# Nanobody replacements against an ABM domain-containing protein

Target, an ABM domain-containing protein: MAKTSVTYVVSFEIRPGQEARFRAALDPVLDAMRDEDSFVSSALGRDAANENRFLLHETWSDEDDVTNVQLKRPYRDAMNAALDEILARPREVTVWRPLRSDG

Starting nanobody, numbered sequentially along the chain: EVQLVESGGGLVQAGGSLRLSCAASGFTSSKYVTYWYRQAPGKEREWVAAILSNGDTYYADSVKGRFTISRDNSKNTVYLQMNSLKPEDTAVYYCNVVEFPNKKKVDNYWGQGTQVTVSS

Structure prediction before any mutation:
């Protein structure tokens, strides 16, 4: 069975003053993702030039698993509902093939 | 079945303190997050604070530095210590617990609320 690794780069822009709520909604999902068999890594950062922008870099070993299973995990539901109130605009997602990771 | 009981609300003068409790029973997992929300008359429900399963805490700007959320795992109870209370803190306070018993299931529980009234 061939699996395709994938990296998603997710950009968030939040409404001012919402960082604590954003983290409270997102971090439980990041914690749950670590236990998934296809999870490889994640990194969350705040834009150094814009305190209301965040970037999540996440890598998975099985793109089909993400599309068919991970995005439908019920532990994402509370976060997704909260983000509707927190985000200034819809999150942006770009899709990448991981080539090298050093850590 | 999971049940949540909030307590510790009441009437207090501005500048005073209260400690709210959210006692939970019936959990099947140690992986849960507790949120406090509040709702003042005529206003939308507002997120106040959170404590994650790893112990990380987060606070709304309006309460940061005055409120402290904490957990006692031996009693399955989360506390919200509210200091330097202001009349604008007057609201019904709700605890919300989200439990992750496994990857396929999430359970979301709400308490009935406890009234906090801060008089000037």
């Amino acid at each position: 069975m061939a699996k395709t690794s994938v990296t998603y780069v997710v950009s968030f822009e939040i409404r001012p003053g919402q960082e604590a709520r954003f983290r409270a909604a997102l971090d439980p999902v990041l914690d749950a993702m670590r236990d998934e068999d296809s999870f490889v890594s994640s990194a969350l950062g705040r834009d150094a030039a814009n305190e209301n922008r965040f970037l999540l870099h996440e890598t998975w070993s099985d793109e089909d698993d993400v599309t068919n299973v991970q995005l439908k995990r019920p532990y994402r539901d509370a976060m997704n509902a909260a983000l509707d109130e927190i985000l200034a605009r819809p999150r942006e997602v770009t899709v990448w093939r991981p080539l090298r990771s050093d850590g | 079945e999971v049940q949540l009981v909030e307590s510790g609300g009441g009437l207090v003068q501005a500048g005073g303190s209260l400690r709210l409790s959210c006692a939970a029973s019936g959990f099947t997992s140690s992986k849960y997050v507790t949120y406090w929300y509040r709702q003042a008359p005529g206003k939308e429900r507002e997120w106040v604070a959170a404590i994650l399963s790893n112990g990380d805490t987060y606070y709304a700007d309006s309460v940061k530095g005055r409120f402290t959320i904490s957990r006692d795992n031996s009693k399955n109870t989360v506390y919200l210590q509210m200091n330097s209370l202001k009349p604008e803190d007057t609201a019904v306070y709700y605890c919300n617990v989200v439990e992750f018993p496994n990857k396929k299931k999430v359970d979301n529980y709400w308490g009935q609320g406890t009234q906090v009234t801060v008089s000037s």

All structures and binding outcomes here are computed predictions, with no measurements behind them.

## Y35->A + N54->Q + K103->G + K105->Y

How does the starting nanobody respond to these replacements across its three CDR loops?

Result: The mutant is predicted to impair binding severely, and has no reliable pose. It gives up Y35's packing and backbone hydrogen bond with target A24, and K103's salt bridge to target E36. N54 and K105 made only marginal contact, so the other losses probably matter more.

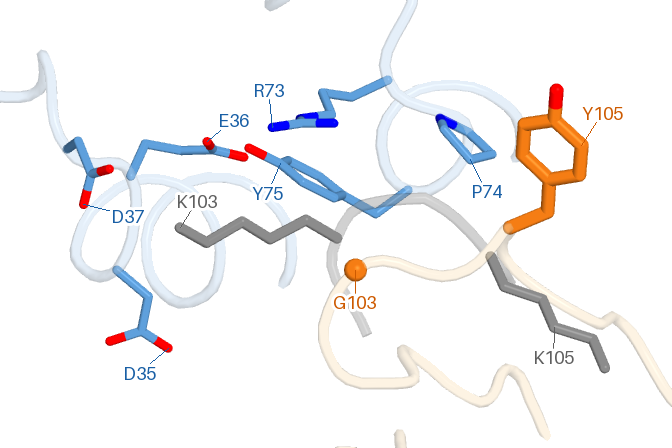
K103->G + K105->Y on the earlier pose near target D35, E36, R73 and P74, with old side chains gray, new ones orange and target residues blue. In every panel, a dashed line is a polar contact in that particular model; the description keeps to bonds found in a majority of the models.

## S53->A + V98->L

What do alanine in CDR2 and leucine in CDR3 do?

Result: The pair is predicted to improve binding and becomes the working design. Position 53 makes no lasting contact either way, but L98 reaches target A78, which valine did not. This added nonpolar packing may outweigh lost contacts of F100 with target P28 and K103 with target R73, though neither replacement is tested alone.

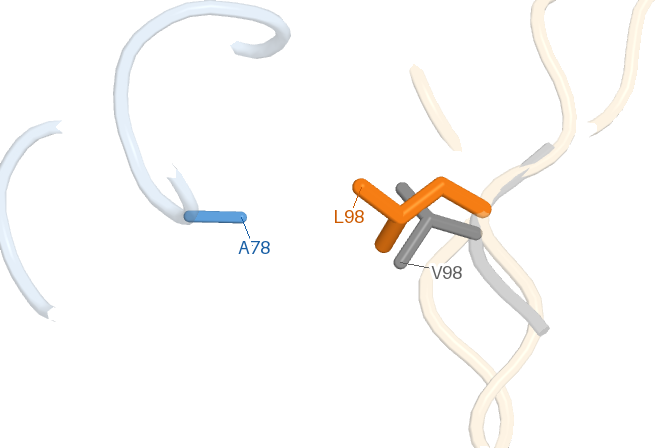
V98->L beside target A78.

## Y35->G + Y58->W + L98->M + K105->M

What if both tyrosines change, alongside two new methionines?

Result: These replacements are predicted to destabilize the complex greatly, and the pose is uncertain. Glycine removes the Y35 side chain that gripped target A24, while tryptophan lacks the hydroxyl Y58 offered target D27. Either could be responsible, as could the methionines.

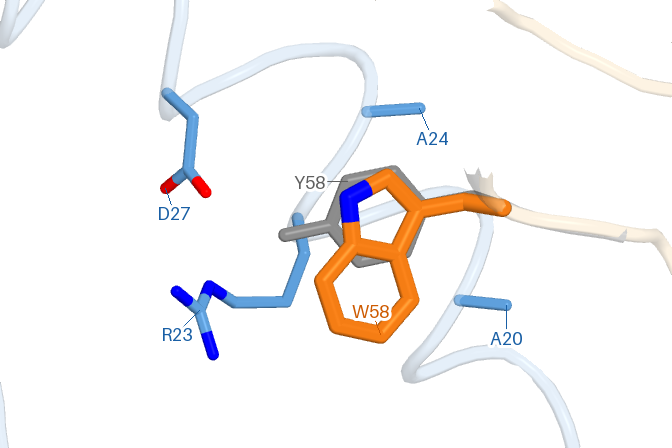
Y58->W on the earlier pose, with target A20, R23, A24 and D27.

## Y58->K

How does lysine alone fare at this CDR2 position?

Result: Lysine is predicted to diminish binding sharply. Like tyrosine, it lies against target A20, R23 and A24, but the hydrogen bond to target D27 is gone. Its positive charge also sits near R23, so repulsion probably adds to the loss.

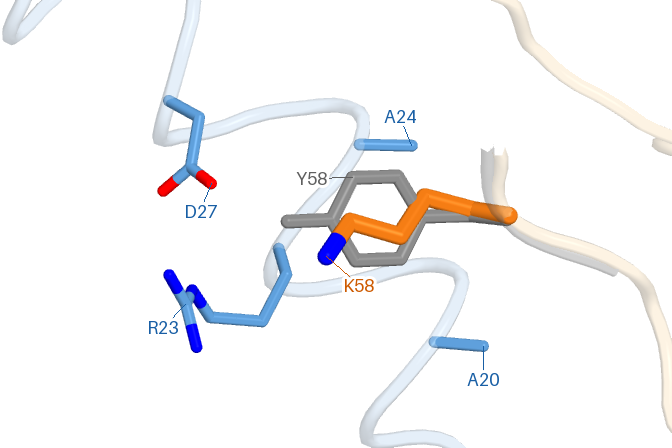
Y58->K among target A20, R23, A24 and D27.

## K104->R

Does the kind of positive side chain matter here in CDR3?

Result: Arginine is predicted to impair binding. Both residues only graze target R73 and P74, so the contacts offer no clear explanation. A bulkier positive group may sit poorly beside R73.

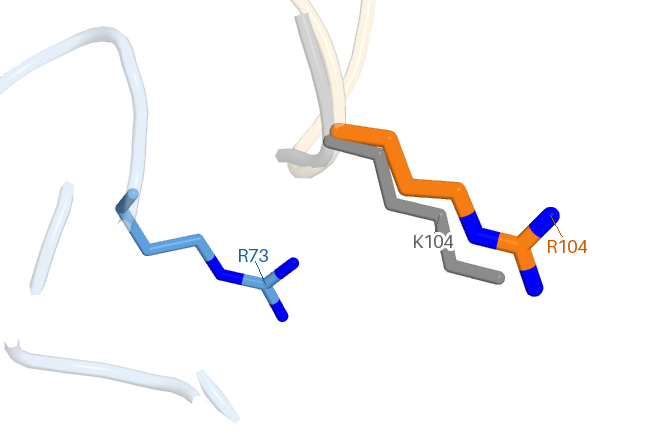
K104->R near target R73.

## L98->W

What happens with a large aromatic side chain at position 98?

Result: The mutant is predicted to destabilize the complex. The nanobody adopts a different pose, with W98 against target A32 and Y75 instead of A78. Tryptophan may be too large for leucine's place.

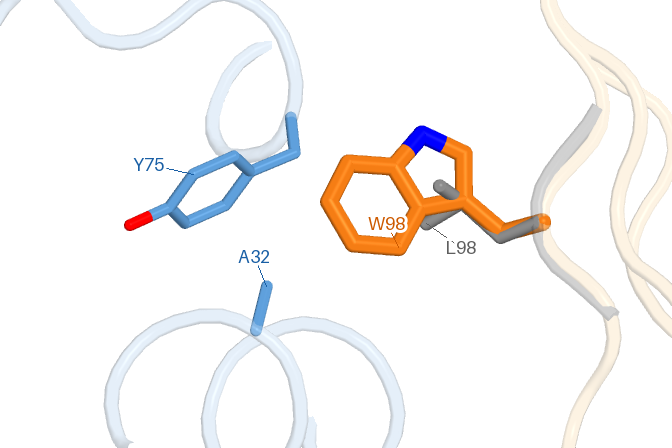
L98->W with target A32 and Y75, the old binder laid onto the new pose.

## Y58->I + K103->R

How do isoleucine in CDR2 and arginine in CDR3 combine?

Result: Together they are predicted to impair binding greatly. The pose changes, taking position 58 from the helix around target A24 to target A78, A81 and A82. K103's links to target D35, E36, D37 and R73 give way to a backbone hydrogen bond with target R34. Both original attachment points are lost.

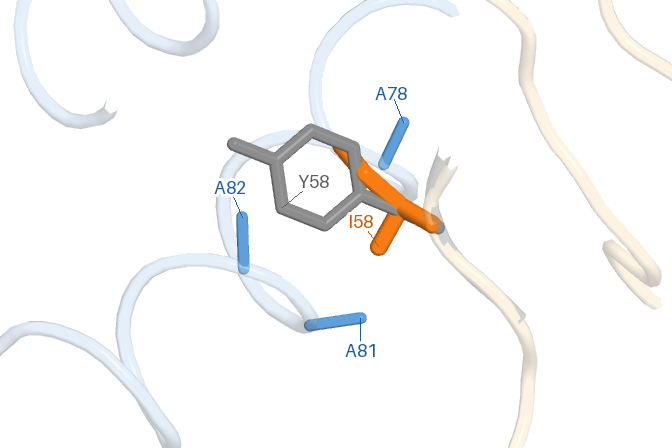
Y58->I with target A78, A81 and A82, the old binder laid onto the new pose.

## Y58->N

What does a small polar residue do at position 58?

Result: Asparagine is predicted to destabilize the complex severely, leaving no dependable pose. It can form hydrogen bonds, but is probably too short to cover target A20, R23 and A24 and reach D27 as tyrosine does.

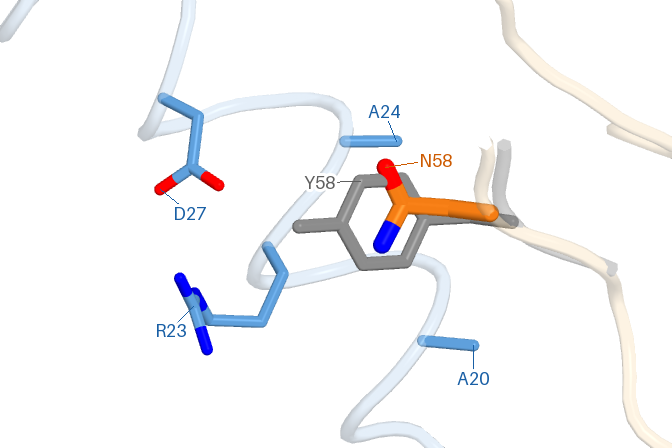
Y58->N with target A20, R23, A24 and D27.

## K105->D

What follows from reversing this CDR3 charge?

Result: Aspartate is predicted to boost binding and joins the working design. K105 only brushed target P74, and D105 has no persistent contact. Nearby, K104 settles against target R73, while F100 loses packing on target Y75 and K103 loses its D35 hydrogen bond and E36 packing. These shifts do not explain the gain; a less positive loop may simply suit the surroundings of R73.

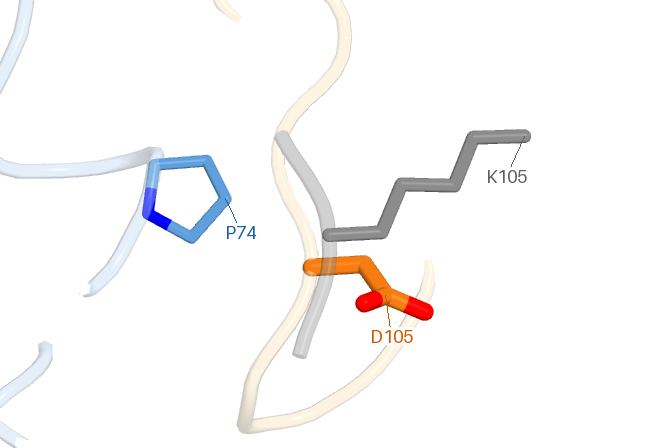
K105->D near target P74.

## Y58->F + K103->Q + K104->Y + V106->I

What comes of phenylalanine at 58 with three CDR3 replacements?

Result: This combination is predicted to diminish binding greatly, and its pose is unresolved. Phenylalanine keeps the ring but cannot hydrogen-bond to target D27. The other replacements alter residues touching target D35, R73, P74 and Y75, so the missing hydroxyl is only one suspect.

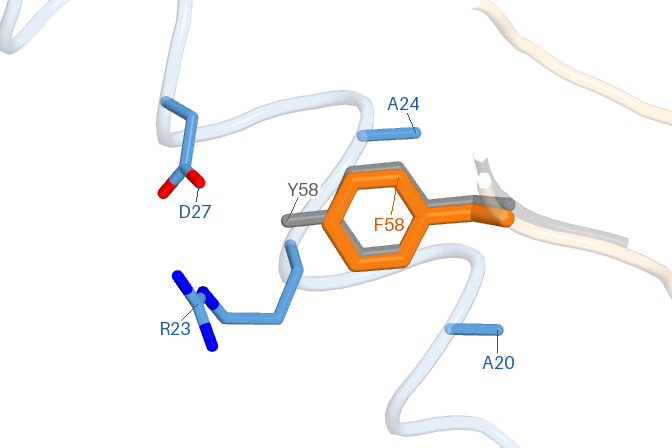
Y58->F with target A20, R23, A24 and D27.

## A50->Q + F100->V

What happens when two lightly contacting residues change size?

Result: The pair is predicted to destabilize the complex markedly, with no trustworthy pose. A50 was just within reach of target A24, and F100 of target P28, A32 and Y75. Glutamine might crowd the first site, or valine leave a gap at the second.

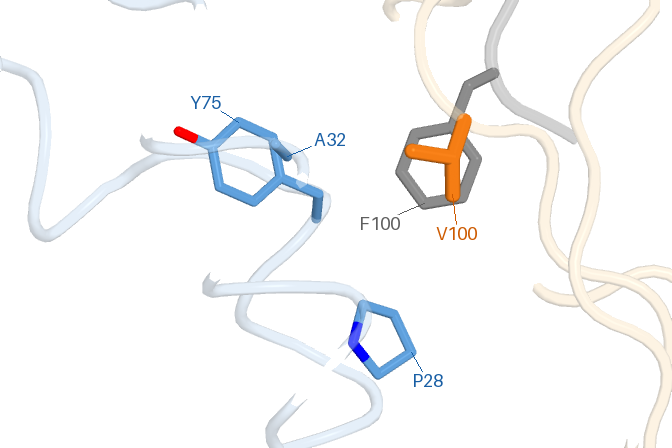
F100->V on the earlier pose, with target P28, A32 and Y75.

## Y58->K + L98->K

How does the nanobody fare with lysine at both positions?

Result: The mutant is predicted to impair binding severely, and no pose is well supported. Lysine at 58 was already unfavorable alone. The second lysine puts a charge where leucine met nonpolar target A78, though its own cost is unknown.

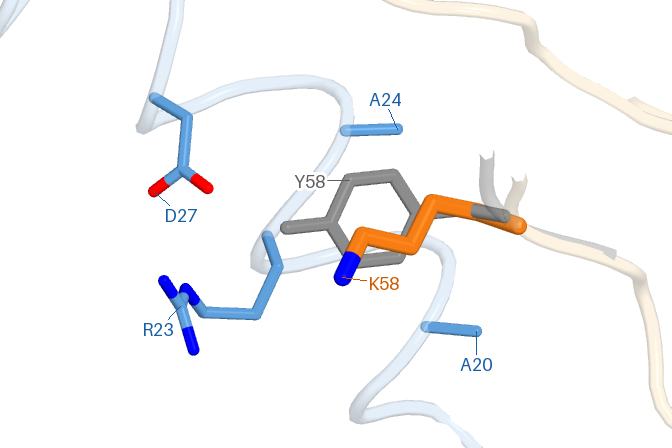
Y58->K beside target A20, R23, A24 and D27.

## P101->I + N102->S + K104->E + D107->G

What do these four CDR3 replacements do together?

Result: They are predicted to stabilize the complex, and all enter the working design. Where K104 faced target R73 with a like charge, E104 forms a salt bridge. K103 also moves from target D35 to E36 and R73. Positions 101, 102 and 107 make no sustained contact before or after, so the salt bridge is the likeliest cause, although loop shape could contribute.

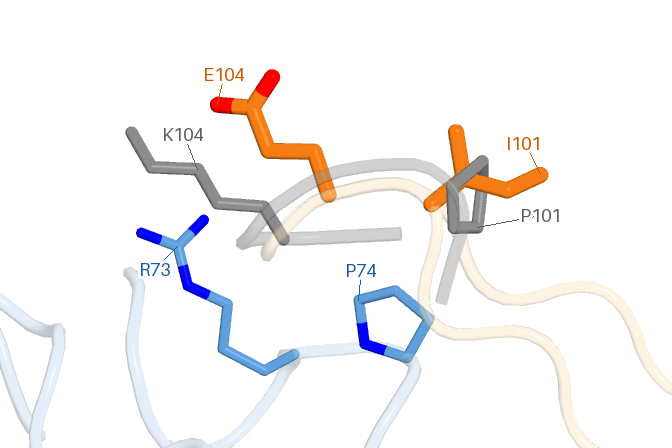
K104->E + P101->I near target R73 and P74, the old binder laid onto the new pose.

## K31->R + Y58->Q + L98->R + V106->E

What if four contact residues take new charged or polar side chains?

Result: The set is predicted to diminish binding sharply and yields no convincing pose. Arginine could preserve K31's salt bridge to target D35. However, glutamine removes the Y58 ring, and charges replace the nonpolar groups touching target A78, P74 and Y75, which plausibly disrupts packing.

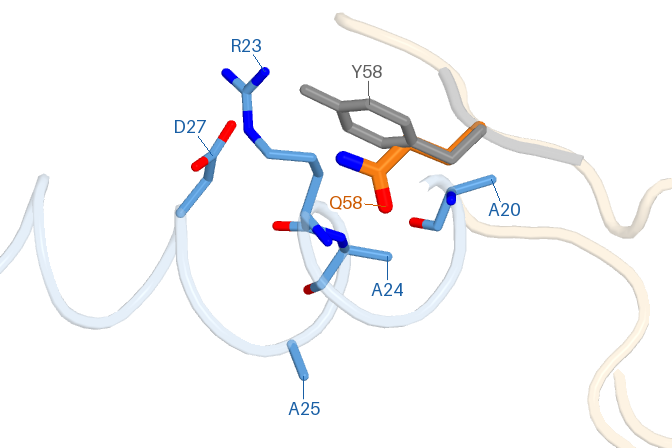
Y58->Q on the earlier pose, with target A20, R23, A24 and D27.

## L52->F + K103->H

How do ring side chains fare at these CDR2 and CDR3 positions?

Result: This mutant is predicted to impair binding greatly. F52 extends leucine's packing on target P28 to A24 and D27. H103 keeps contact with target E36 and R73, adds D35 and hydrogen-bonds to E36, while binder D56 no longer lies near the like-charged D27. These changes look favorable and leave the outcome unexplained.

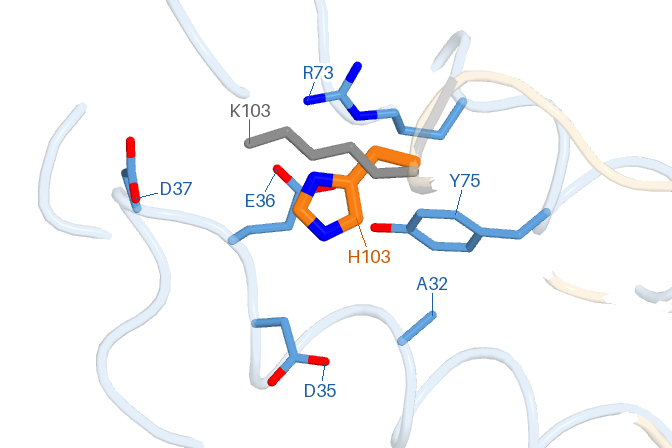
K103->H among target D35, E36, D37 and R73.

## Y35->V + D105->I

What do two branched nonpolar residues do here?

Result: They are predicted to destabilize the complex severely, and the pose is in doubt. Valine cannot make Y35's hydrogen bond to the backbone of target A24. Isoleucine removes a favored negative charge at the edge of the interface near target P74. Either may contribute.

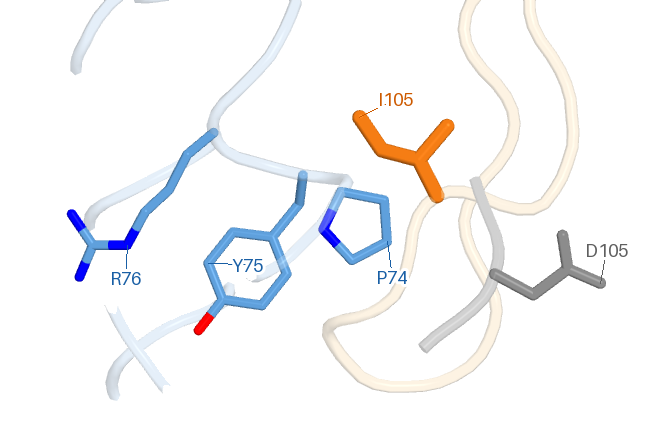
D105->I on the earlier pose, near target P74, Y75 and R76.

## L52->M

What does methionine do in place of this CDR2 leucine?

Result: Binding is predicted to stay essentially unchanged, so the working design keeps leucine. M52 retains the packing on target P28 and adds A24, suggesting that either nonpolar side chain serves.

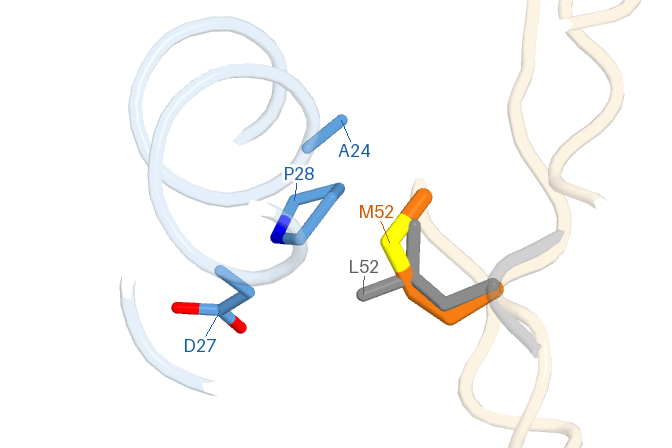
L52->M with target A24, D27 and P28.

## The final design and what the target wants

The best design carries S53->A + V98->L + P101->I + N102->S + K104->E + K105->D + D107->G. It has a confidently modelled interface and is predicted to improve binding greatly over the start.

Final sequence: EVQLVESGGGLVQAGGSLRLSCAASGFTSSKYVTYWYRQAPGKEREWVAAILANGDTYYADSVKGRFTISRDNSKNTVYLQMNSLKPEDTAVYYCNVLEFISKEDVGNYWGQGTQVTVSS

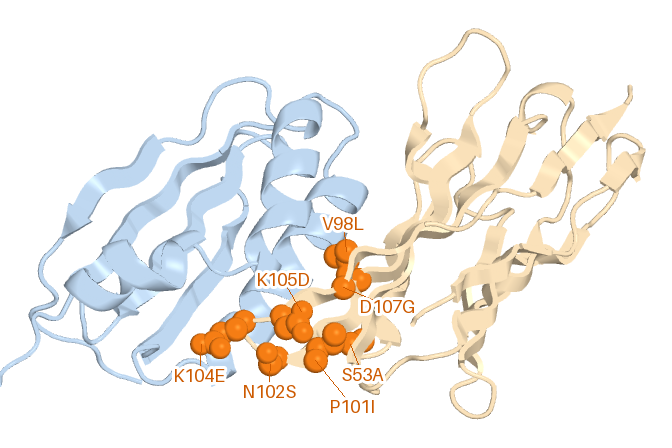
The final complex, with the target pale blue, the binder pale orange and side chains that differ from the start as orange spheres.

The predictions favor aromatic residues against the target helix bearing A20 and A24. Binder Y58 packs there and hydrogen-bonds to target D27, Y35 bonds to the A24 backbone, and W47 covers A20 and R21. Every mutant replacing either tyrosine fares much worse, though only Y58 is changed alone.

Nonpolar side chains supply further packing: binder V33, L52 and F100 on target P28, L98 on A78, and V106 on P74 and Y75. Methionine is tolerated at 52, whereas tryptophan is disfavored at 98.

Charge preferences are local. The favored design pairs binder K31 with target D35, keeps K103 beside target E36, and places E104 against target R73, with D105 nearby. The predictions argue against arginine at 104, lysine or asparagine at 58, and assuming that extra contacts mean tighter binding.